# Minibinder design against a Bacteroidota/Chlorobiota transcriptional regulator

The target is a transcriptional regulator from the Bacteroidota/Chlorobiota group.

Target sequence: MFSKACEYGIRACAYITIESMQNRKVKVVDVAKKVGTPEAFTAKILSALTKHNIVNSVKGPYGGFEIEEQRAKRIKIKDIVVAIDGHSILSACGLGFSSCDESNPCPLHFKYINVRNELCKMLDTTTLFEMAIDVKSKKSKLLEI

Starting binder sequence: SMLYEMEKYLEYAAAGDRARALFYFGLAYEDARNDPDDPLVVELMEKEAPDYARAYLRIKGAQ

A model of the two together, with the target as the first chain:
Amino acid sequence: MFSKACEYGIRACAYITIESMQNRKVKVVDVAKKVGTPEAFTAKILSALTKHNIVNSVKGPYGGFEIEEQRAKRIKIKDIVVAIDGHSILSACGLGFSSCDESNPCPLHFKYINVRNELCKMLDTTTLFEMAIDVKSKKSKLLEI
Amino acid sequence: SMLYEMEKYLEYAAAGDRARALFYFGLAYEDARNDPDDPLVVELMEKEAPDYARAYLRIKGAQ
Repeated sequence: MFSKACEYGIRACAYITIESMQNRKVKVVDVAKKVGTPEAFTAKILSALTKHNIVNSVKGPYGGFEIEEQRAKRIKIKDIVVAIDGHSILSACGLGFSSCDESNPCPLHFKYINVRNELCKMLDTTTLFEMAIDVKSKKSKLLEI
Repeated sequence: SMLYEMEKYLEYAAAGDRARALFYFGLAYEDARNDPDDPLVVELMEKEAPDYARAYLRIKGAQ
């Protein structure tokens, strides 16, 4: 359902948010080590998140990536998914039938639409801050903290 | 997109499918080279995958 880039992007945002609560900025190498993916792939994920104003990038030797706490309270997981994968993952028919739509529904069309809508609702009601706090305090499988 | 191309490169490289891995590496590498906002990505691709970078540049230079 989610791309690998999206999975790593969500984990990266949670890590950056947790570090930002401690007034620490993180570099590409730190994020790559934490989420377990190559630095080049990590760098491109962070570039996409920065271009979409999910993550703030500060230049210089004391710079790095950060997410301000009040901003993390407004960022929804859906925003991260859209920044990395775009809107199409949230609106397309997941069964892959070329003729499946509202005017020519396949047998599973409406069941799929219900599942997709519940996924979108979850992504749009879960904030990055809530997820980061949950990961930090409850040892979620999202990160090893 | 470059993220898709990089994801496919890593997937095929992990599976030992070097031909498909090189194909997607090349696509991602060219996209990274042509993106003025991502200069670090090219450097990291060359550092992390020097054999793929050399193989791709050899093919490109043979055109």

Every structure and binding effect described here is a computational prediction, not a measurement.

## Binder helix 1 and the interface loop

Trial 1 makes E7Y and L10F in helix 1 of the starting binder. E7 rests against target K4 and hydrogen-bonds to its backbone, while L10 touches target P38 and F41. Predicted binding under this pair is severely impaired, and no reliable pose emerges. A lost hydrogen bond or crowding by the rings could be responsible. The starting design remains the current lead.

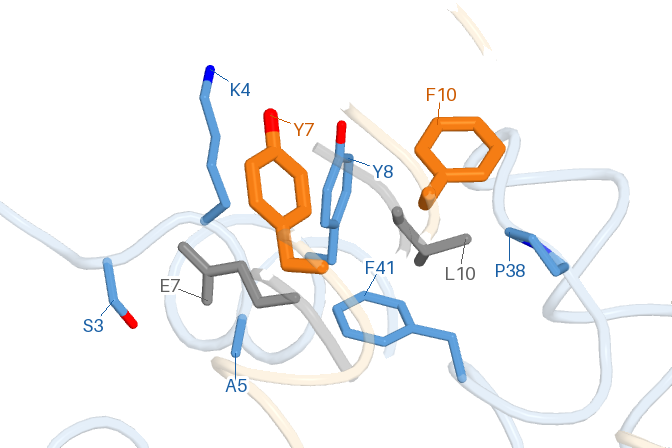
E7Y and L10F near target K4, P38 and F41, with old side chains in gray, new ones in orange and target residues in blue. Each close-up shows one of several predicted models, with close polar atoms joined by dashes; the text follows the consensus of the predictions, so the two can differ.

Trial 2 combines M2Q and D38Y. Both original residues touch target K44, and D38, in the loop, also forms a salt bridge with it and a hydrogen bond to target S47. The substitutions yield a binder predicted to be looser. Q2 hydrogen-bonds to target K44, Y38 lies against target S47 and K51, and binder D31 gains a salt bridge to target K44. These contacts may not repay the loss of the aspartate's polar interactions.

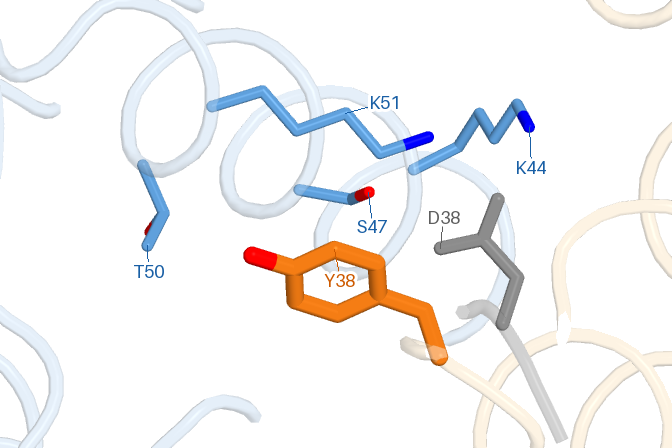
D38Y beside target K44, S47, T50 and K51.

## Binder helix 3 and the preceding loop

Trial 3 puts M45R and E48R into helix 3. M45 only grazes target A40, whereas E48 touches target P38 and E39 and hydrogen-bonds to the backbone of target E39 and A40. The computed verdict is greatly reduced binding, with no dependable placement. Arginine would relieve the like-charge pairing with target E39, but it cannot accept hydrogen bonds from backbone amides, which may matter more.

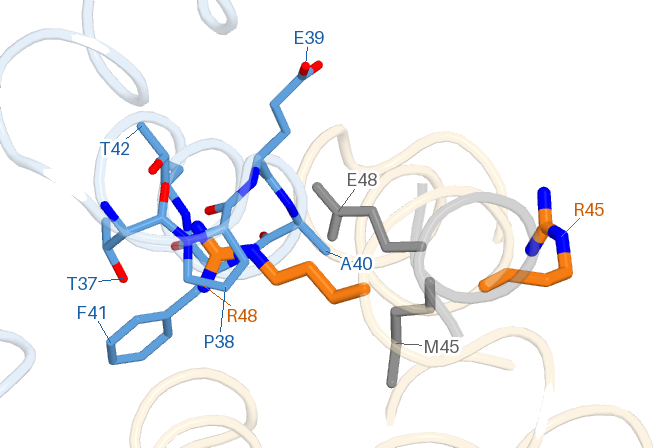
M45R and E48R laid onto the earlier design's pose, near target P38, E39 and A40.

Trial 4 pairs D38W with L40M, replacing the aspartate that holds target K44 and S47 and a leucine that brushes target V28. The variant is predicted to bind about as strongly as the current lead and is not adopted. W38 lies across target L46, S47, T50 and F65, M40 stays marginal, and gains elsewhere include binder L3 reaching target I84. Broad packing by tryptophan plausibly offsets the lost polar bonds.

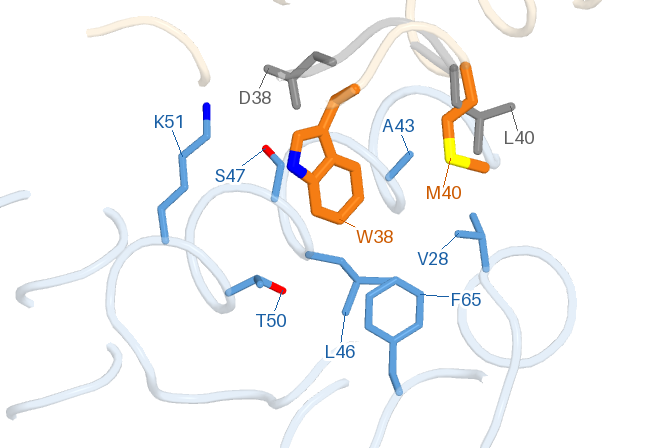
D38W and L40M with target V28, L46, S47, T50 and F65.

Trial 5 introduces Y9F, R33K and M45L. Y9 in helix 1 and R33 in helix 2 have no lasting target contact, and M45 skims target A40. Modelled binding is impaired. L45 settles against target A40 and binder K47 forms a salt bridge with target E39, but binder V41 loses target K44. These mixed changes do not clearly explain the decline.

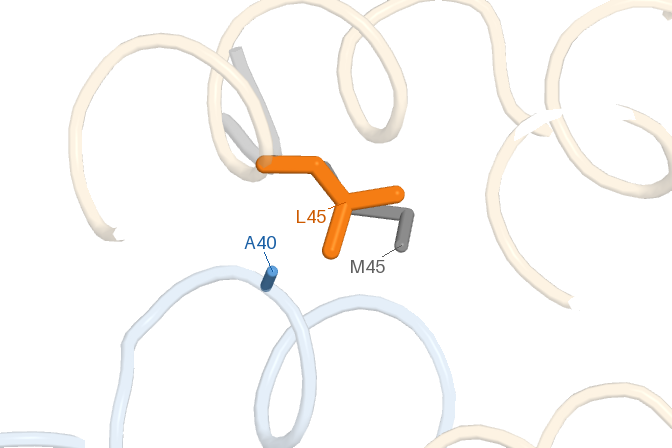
M45L next to target A40.

Trial 6 joins M2Q, at a contact with target K44, to E48L, at the glutamate bonded to the backbone of target E39 and A40. Together they yield a far looser binder in the prediction, without a settled pose. Trial 2 retains a pose with M2Q, so suspicion falls on leucine, whose side chain cannot make the glutamate's hydrogen bonds.

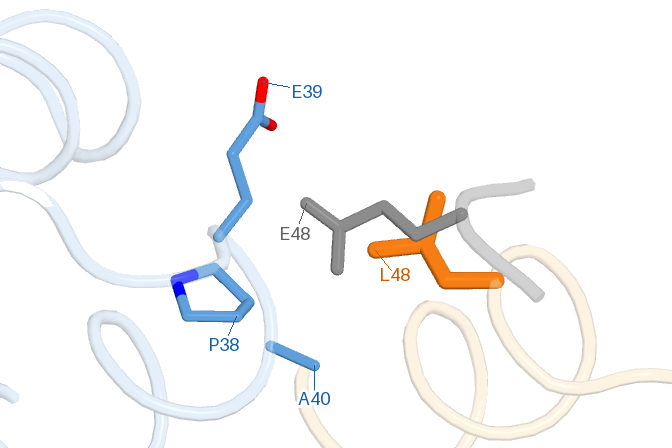
E48L beside target P38, E39 and A40.

## The hydrophobic patch around binder L3

Trial 7 makes M2L and L3H in helix 1. M2 touches target K44, and L3 sits among target A5, F41, K44 and I45. The predicted verdict is sharply reduced binding. The complex is too uncertain to show new contacts, but polar histidine probably suits this largely nonpolar patch poorly.

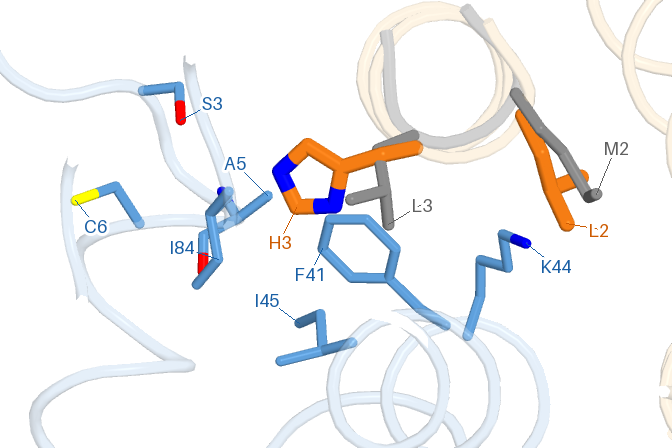
M2L and L3H overlaid on the earlier pose, with target A5, F41, K44 and I45.

Trial 8 repeats L3H in that patch and adds L44F, replacing a helix 3 leucine that rests on target E39 and A40. This variant is expected to bind much less strongly than the current lead, and its position is unresolved. Histidine is the common factor with trial 7, although the bulkier F44 may add its own penalty.

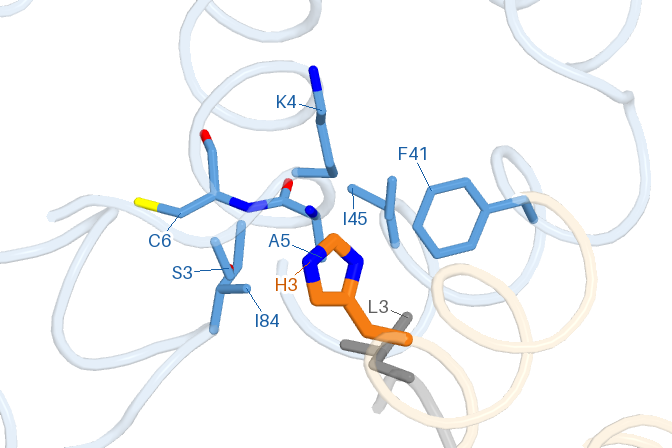
L3H overlaid on the earlier pose, among target A5, F41, I45 and I84.

Trial 9 combines L3E, D37G and L44Y. Besides the same two leucines, it replaces a loop aspartate that touches target K51 and forms a salt bridge with it. Computed binding is heavily impaired, leaving no trustworthy interface. Burying a charge at position 3 is a likely cost, but a more flexible loop without its salt bridge, or the large tyrosine, could also contribute.

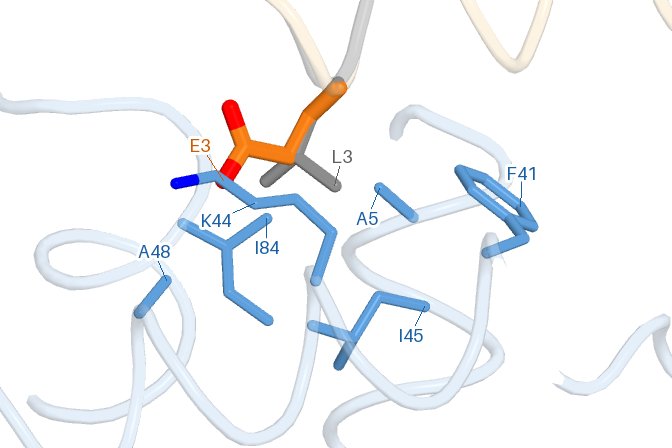
L3E placed on the earlier pose, near target A5, F41, K44 and I45.

## The acidic loop and its neighbouring helices

Trial 10 makes D35S, L44F and E48V. D35 forms salt bridges with target K44 and K51, while L44 and E48 both engage target E39 and A40. The set yields a much looser predicted binder that cannot be placed reliably. Removing carboxylates from both the loop and helix 3 may release separate anchors, and the share due to F44 remains unknown.

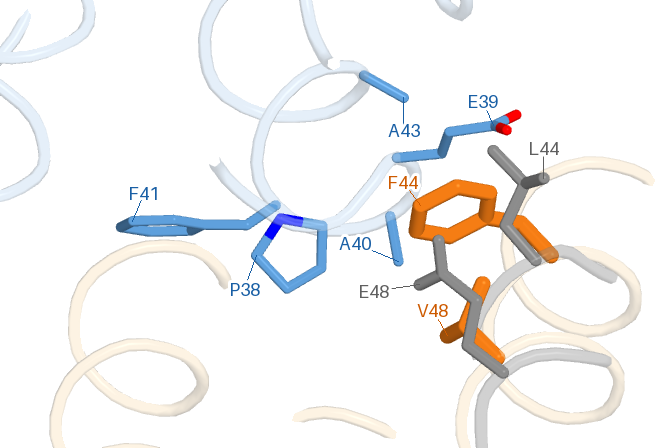
L44F and E48V placed on the earlier pose, beside target P38, E39, A40 and A43.

Trial 11 introduces E7A, D37M and V41E. E7 bonds to the backbone of target K4, D37 pairs with target K51, and V41 in helix 3 touches target A43 and K44. The modelled verdict is greatly reduced binding, with no clear pose. The substitutions remove polar partners and put a charge at a packing position, and any of them could account for the loss.

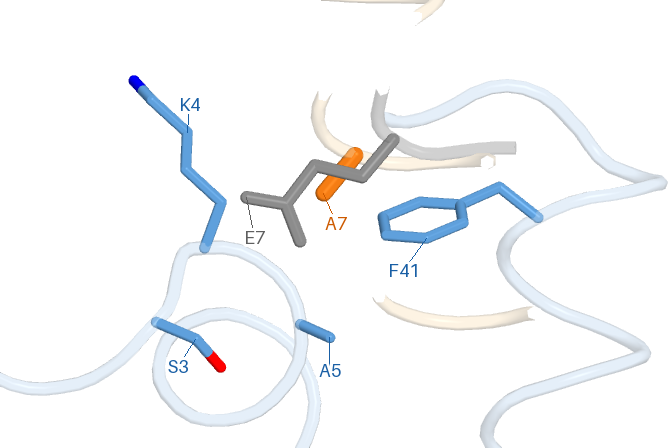
E7A near target S3, K4, A5 and F41.

Trial 12 pairs D38E, at the contact with target K44 and S47, with L44D, over target E39 and A40. The variant is predicted to bind far less strongly than the current lead, and its contacts cannot be assigned. E38 keeps its charge with a longer reach. D44 seems the likelier cause, since it trades nonpolar packing for a negative charge near target E39.

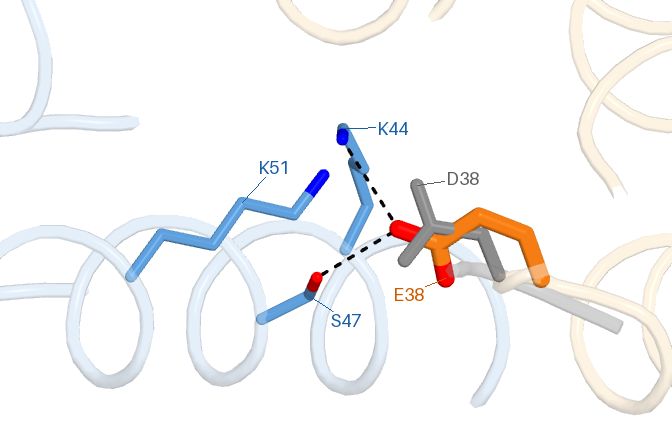
D38E with target K44, S47 and K51.

## The surface around target A40 and F41

Trial 13 combines M6F and M45L. M6 in helix 1 lies against target A40, F41 and K44, and M45 scarcely reaches target A40. Predicted binding is improved, and this variant becomes the current lead.

F6 keeps the methionine's partners, and L45 makes fuller contact with target A40. Binder L3 gains target I84, binder D31 in helix 2 forms a salt bridge with target K44, and binder E48 leans on target A40. Meanwhile binder M2 leaves target K44, and binder L10 and E48 leave target P38. A rigid aromatic ring may fit beside target F41 better than flexible methionine. M45L also appears in the less favorable trial 5, which points toward F6, but its different companions there prevent a clean attribution.

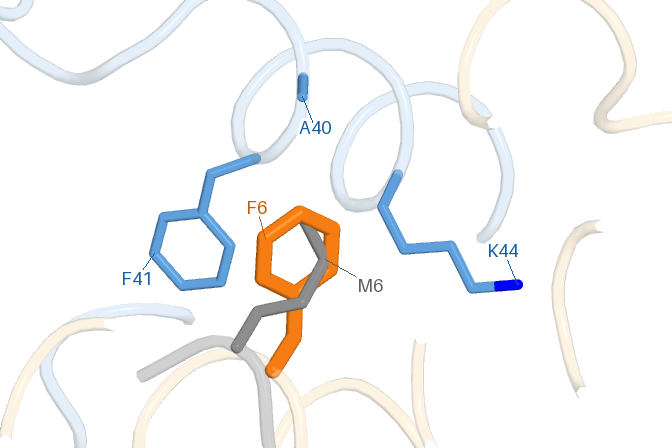
M6F against target A40, F41 and K44.

Trial 14 applies L3E and E48D to the new lead. L3 contacts target A5, F41, K44, I45 and I84, and E48 still bonds to the backbone of target E39 and A40. The result is a far looser binder by computation, lacking a credible pose. Glutamate would be costly to bury in the patch, and aspartate may be too short to reach the backbone.

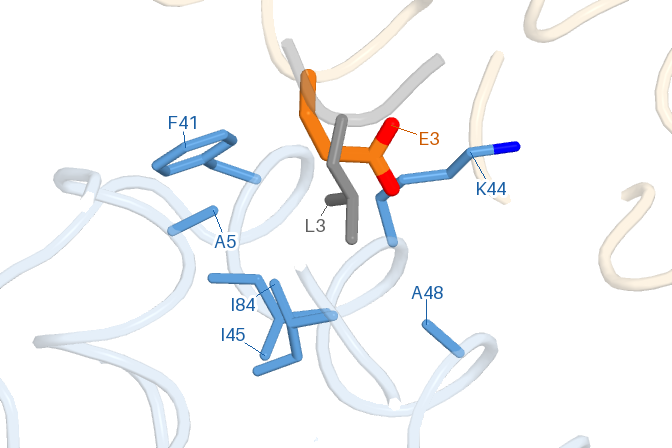
L3E among target A5, F41, K44, I45 and I84.

Trial 15 makes L10E and D37N. In the current lead, L10 touches target F41 and D37 rests against target K51. The predicted verdict is steeply reduced binding, with no well-defined complex. A carboxylate is probably a poor neighbour for the target's phenyl ring, and neutralizing D37 may weaken attraction to the lysine.

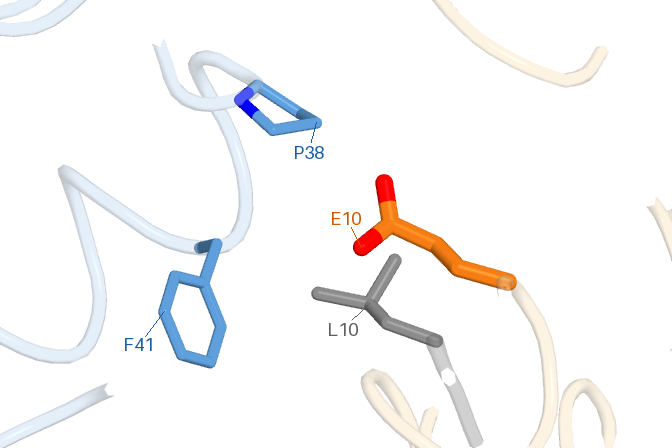
L10E beside target P38 and F41.

Trial 16 tries L3M in the patch around target F41 and I45, with L45F at the contact with target A40. The variant is expected to bind much less strongly than the current lead, and its placement is uncertain. Both substitutions are nonpolar, so shape appears to matter too: methionine lacks leucine's branching, and phenylalanine may be too large at position 45.

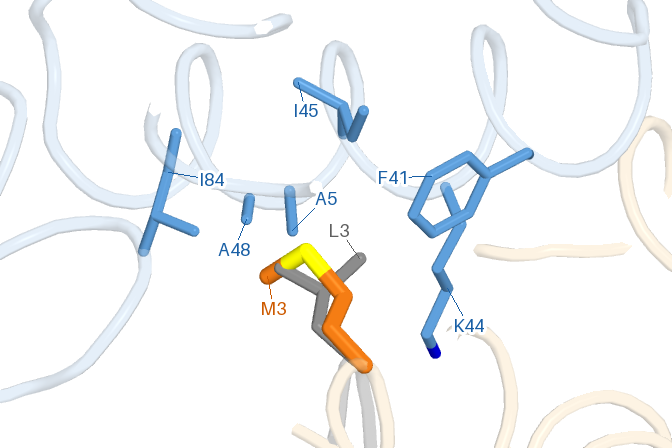
L3M with target A5, F41, I45 and I84.

## The rim near target V28

Trial 17 introduces L27K in helix 2 and P39E and L40E in helix 3. L27 and P39 make no persistent target contact, while L40 touches target V28. Modelled binding is improved, and all three substitutions are kept. Binder K27 and E39 also lack steady contacts, and binder E40 merely brushes target V28, so the contacts do not explain the gain. A more polar surface, or glutamates favoring the start of helix 3, might contribute.

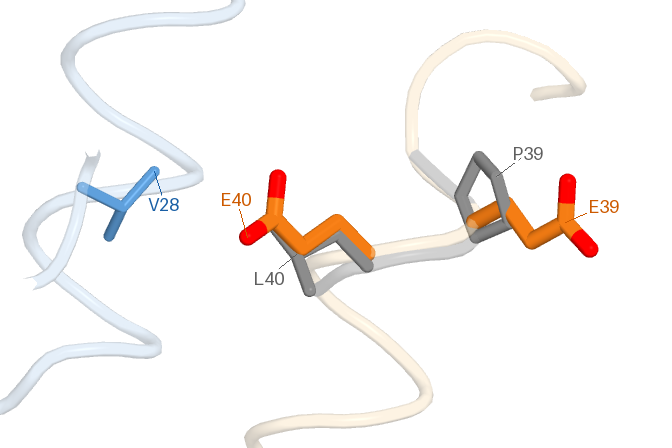
P39E and L40E shown with target V28.

## The interface as a whole

The best design overall comes from trial 17. It carries M6F, L27K, P39E, L40E and M45L, has a confidently modelled interface, and is predicted to bind far better than the starting binder.

Final binder sequence: SMLYEFEKYLEYAAAGDRARALFYFGKAYEDARNDPDDEEVVELLEKEAPDYARAYLRIKGAQ

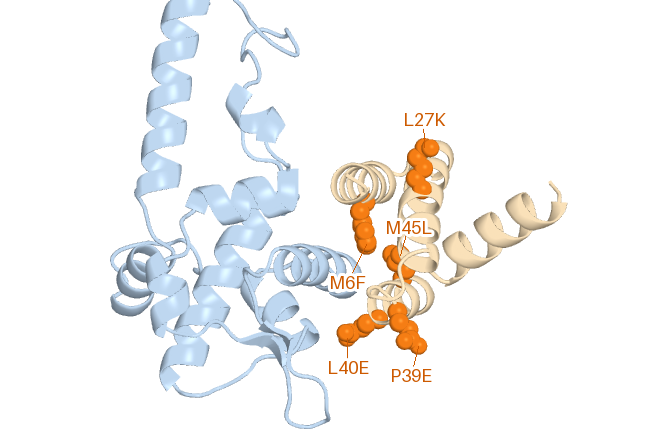
The final complex, with the target in pale blue, the binder in pale orange and side chains that differ from the start as orange spheres.

The predictions favor a closely fitted nonpolar centre. On helix 1, that means leucine at binder position 3 for the patch of target A5, F41, I45 and I84, with phenylalanine at 6 and leucine at 10 beside target F41. On helix 3, aliphatic binder residues V41, L44 and L45 cover the surface around target A40 and A43.

Around that centre they favor acidic side chains. Binder E7 bonds to the backbone of target K4, and binder E48 to that of target E39 and A40. Binder D31, D35, D37 and D38 face target K44, S47 and K51, although tryptophan at 38 is tolerated alongside L40M. Charged residues at binder positions 27, 39 and 40 are favored as a group.

The predictions argue against polar or charged side chains at binder positions 3, 10, 41 and 44, aromatic rings at 44 and 45, and replacing E7 or E48. Every trial changes several residues, so each of these preferences is an inference from combinations.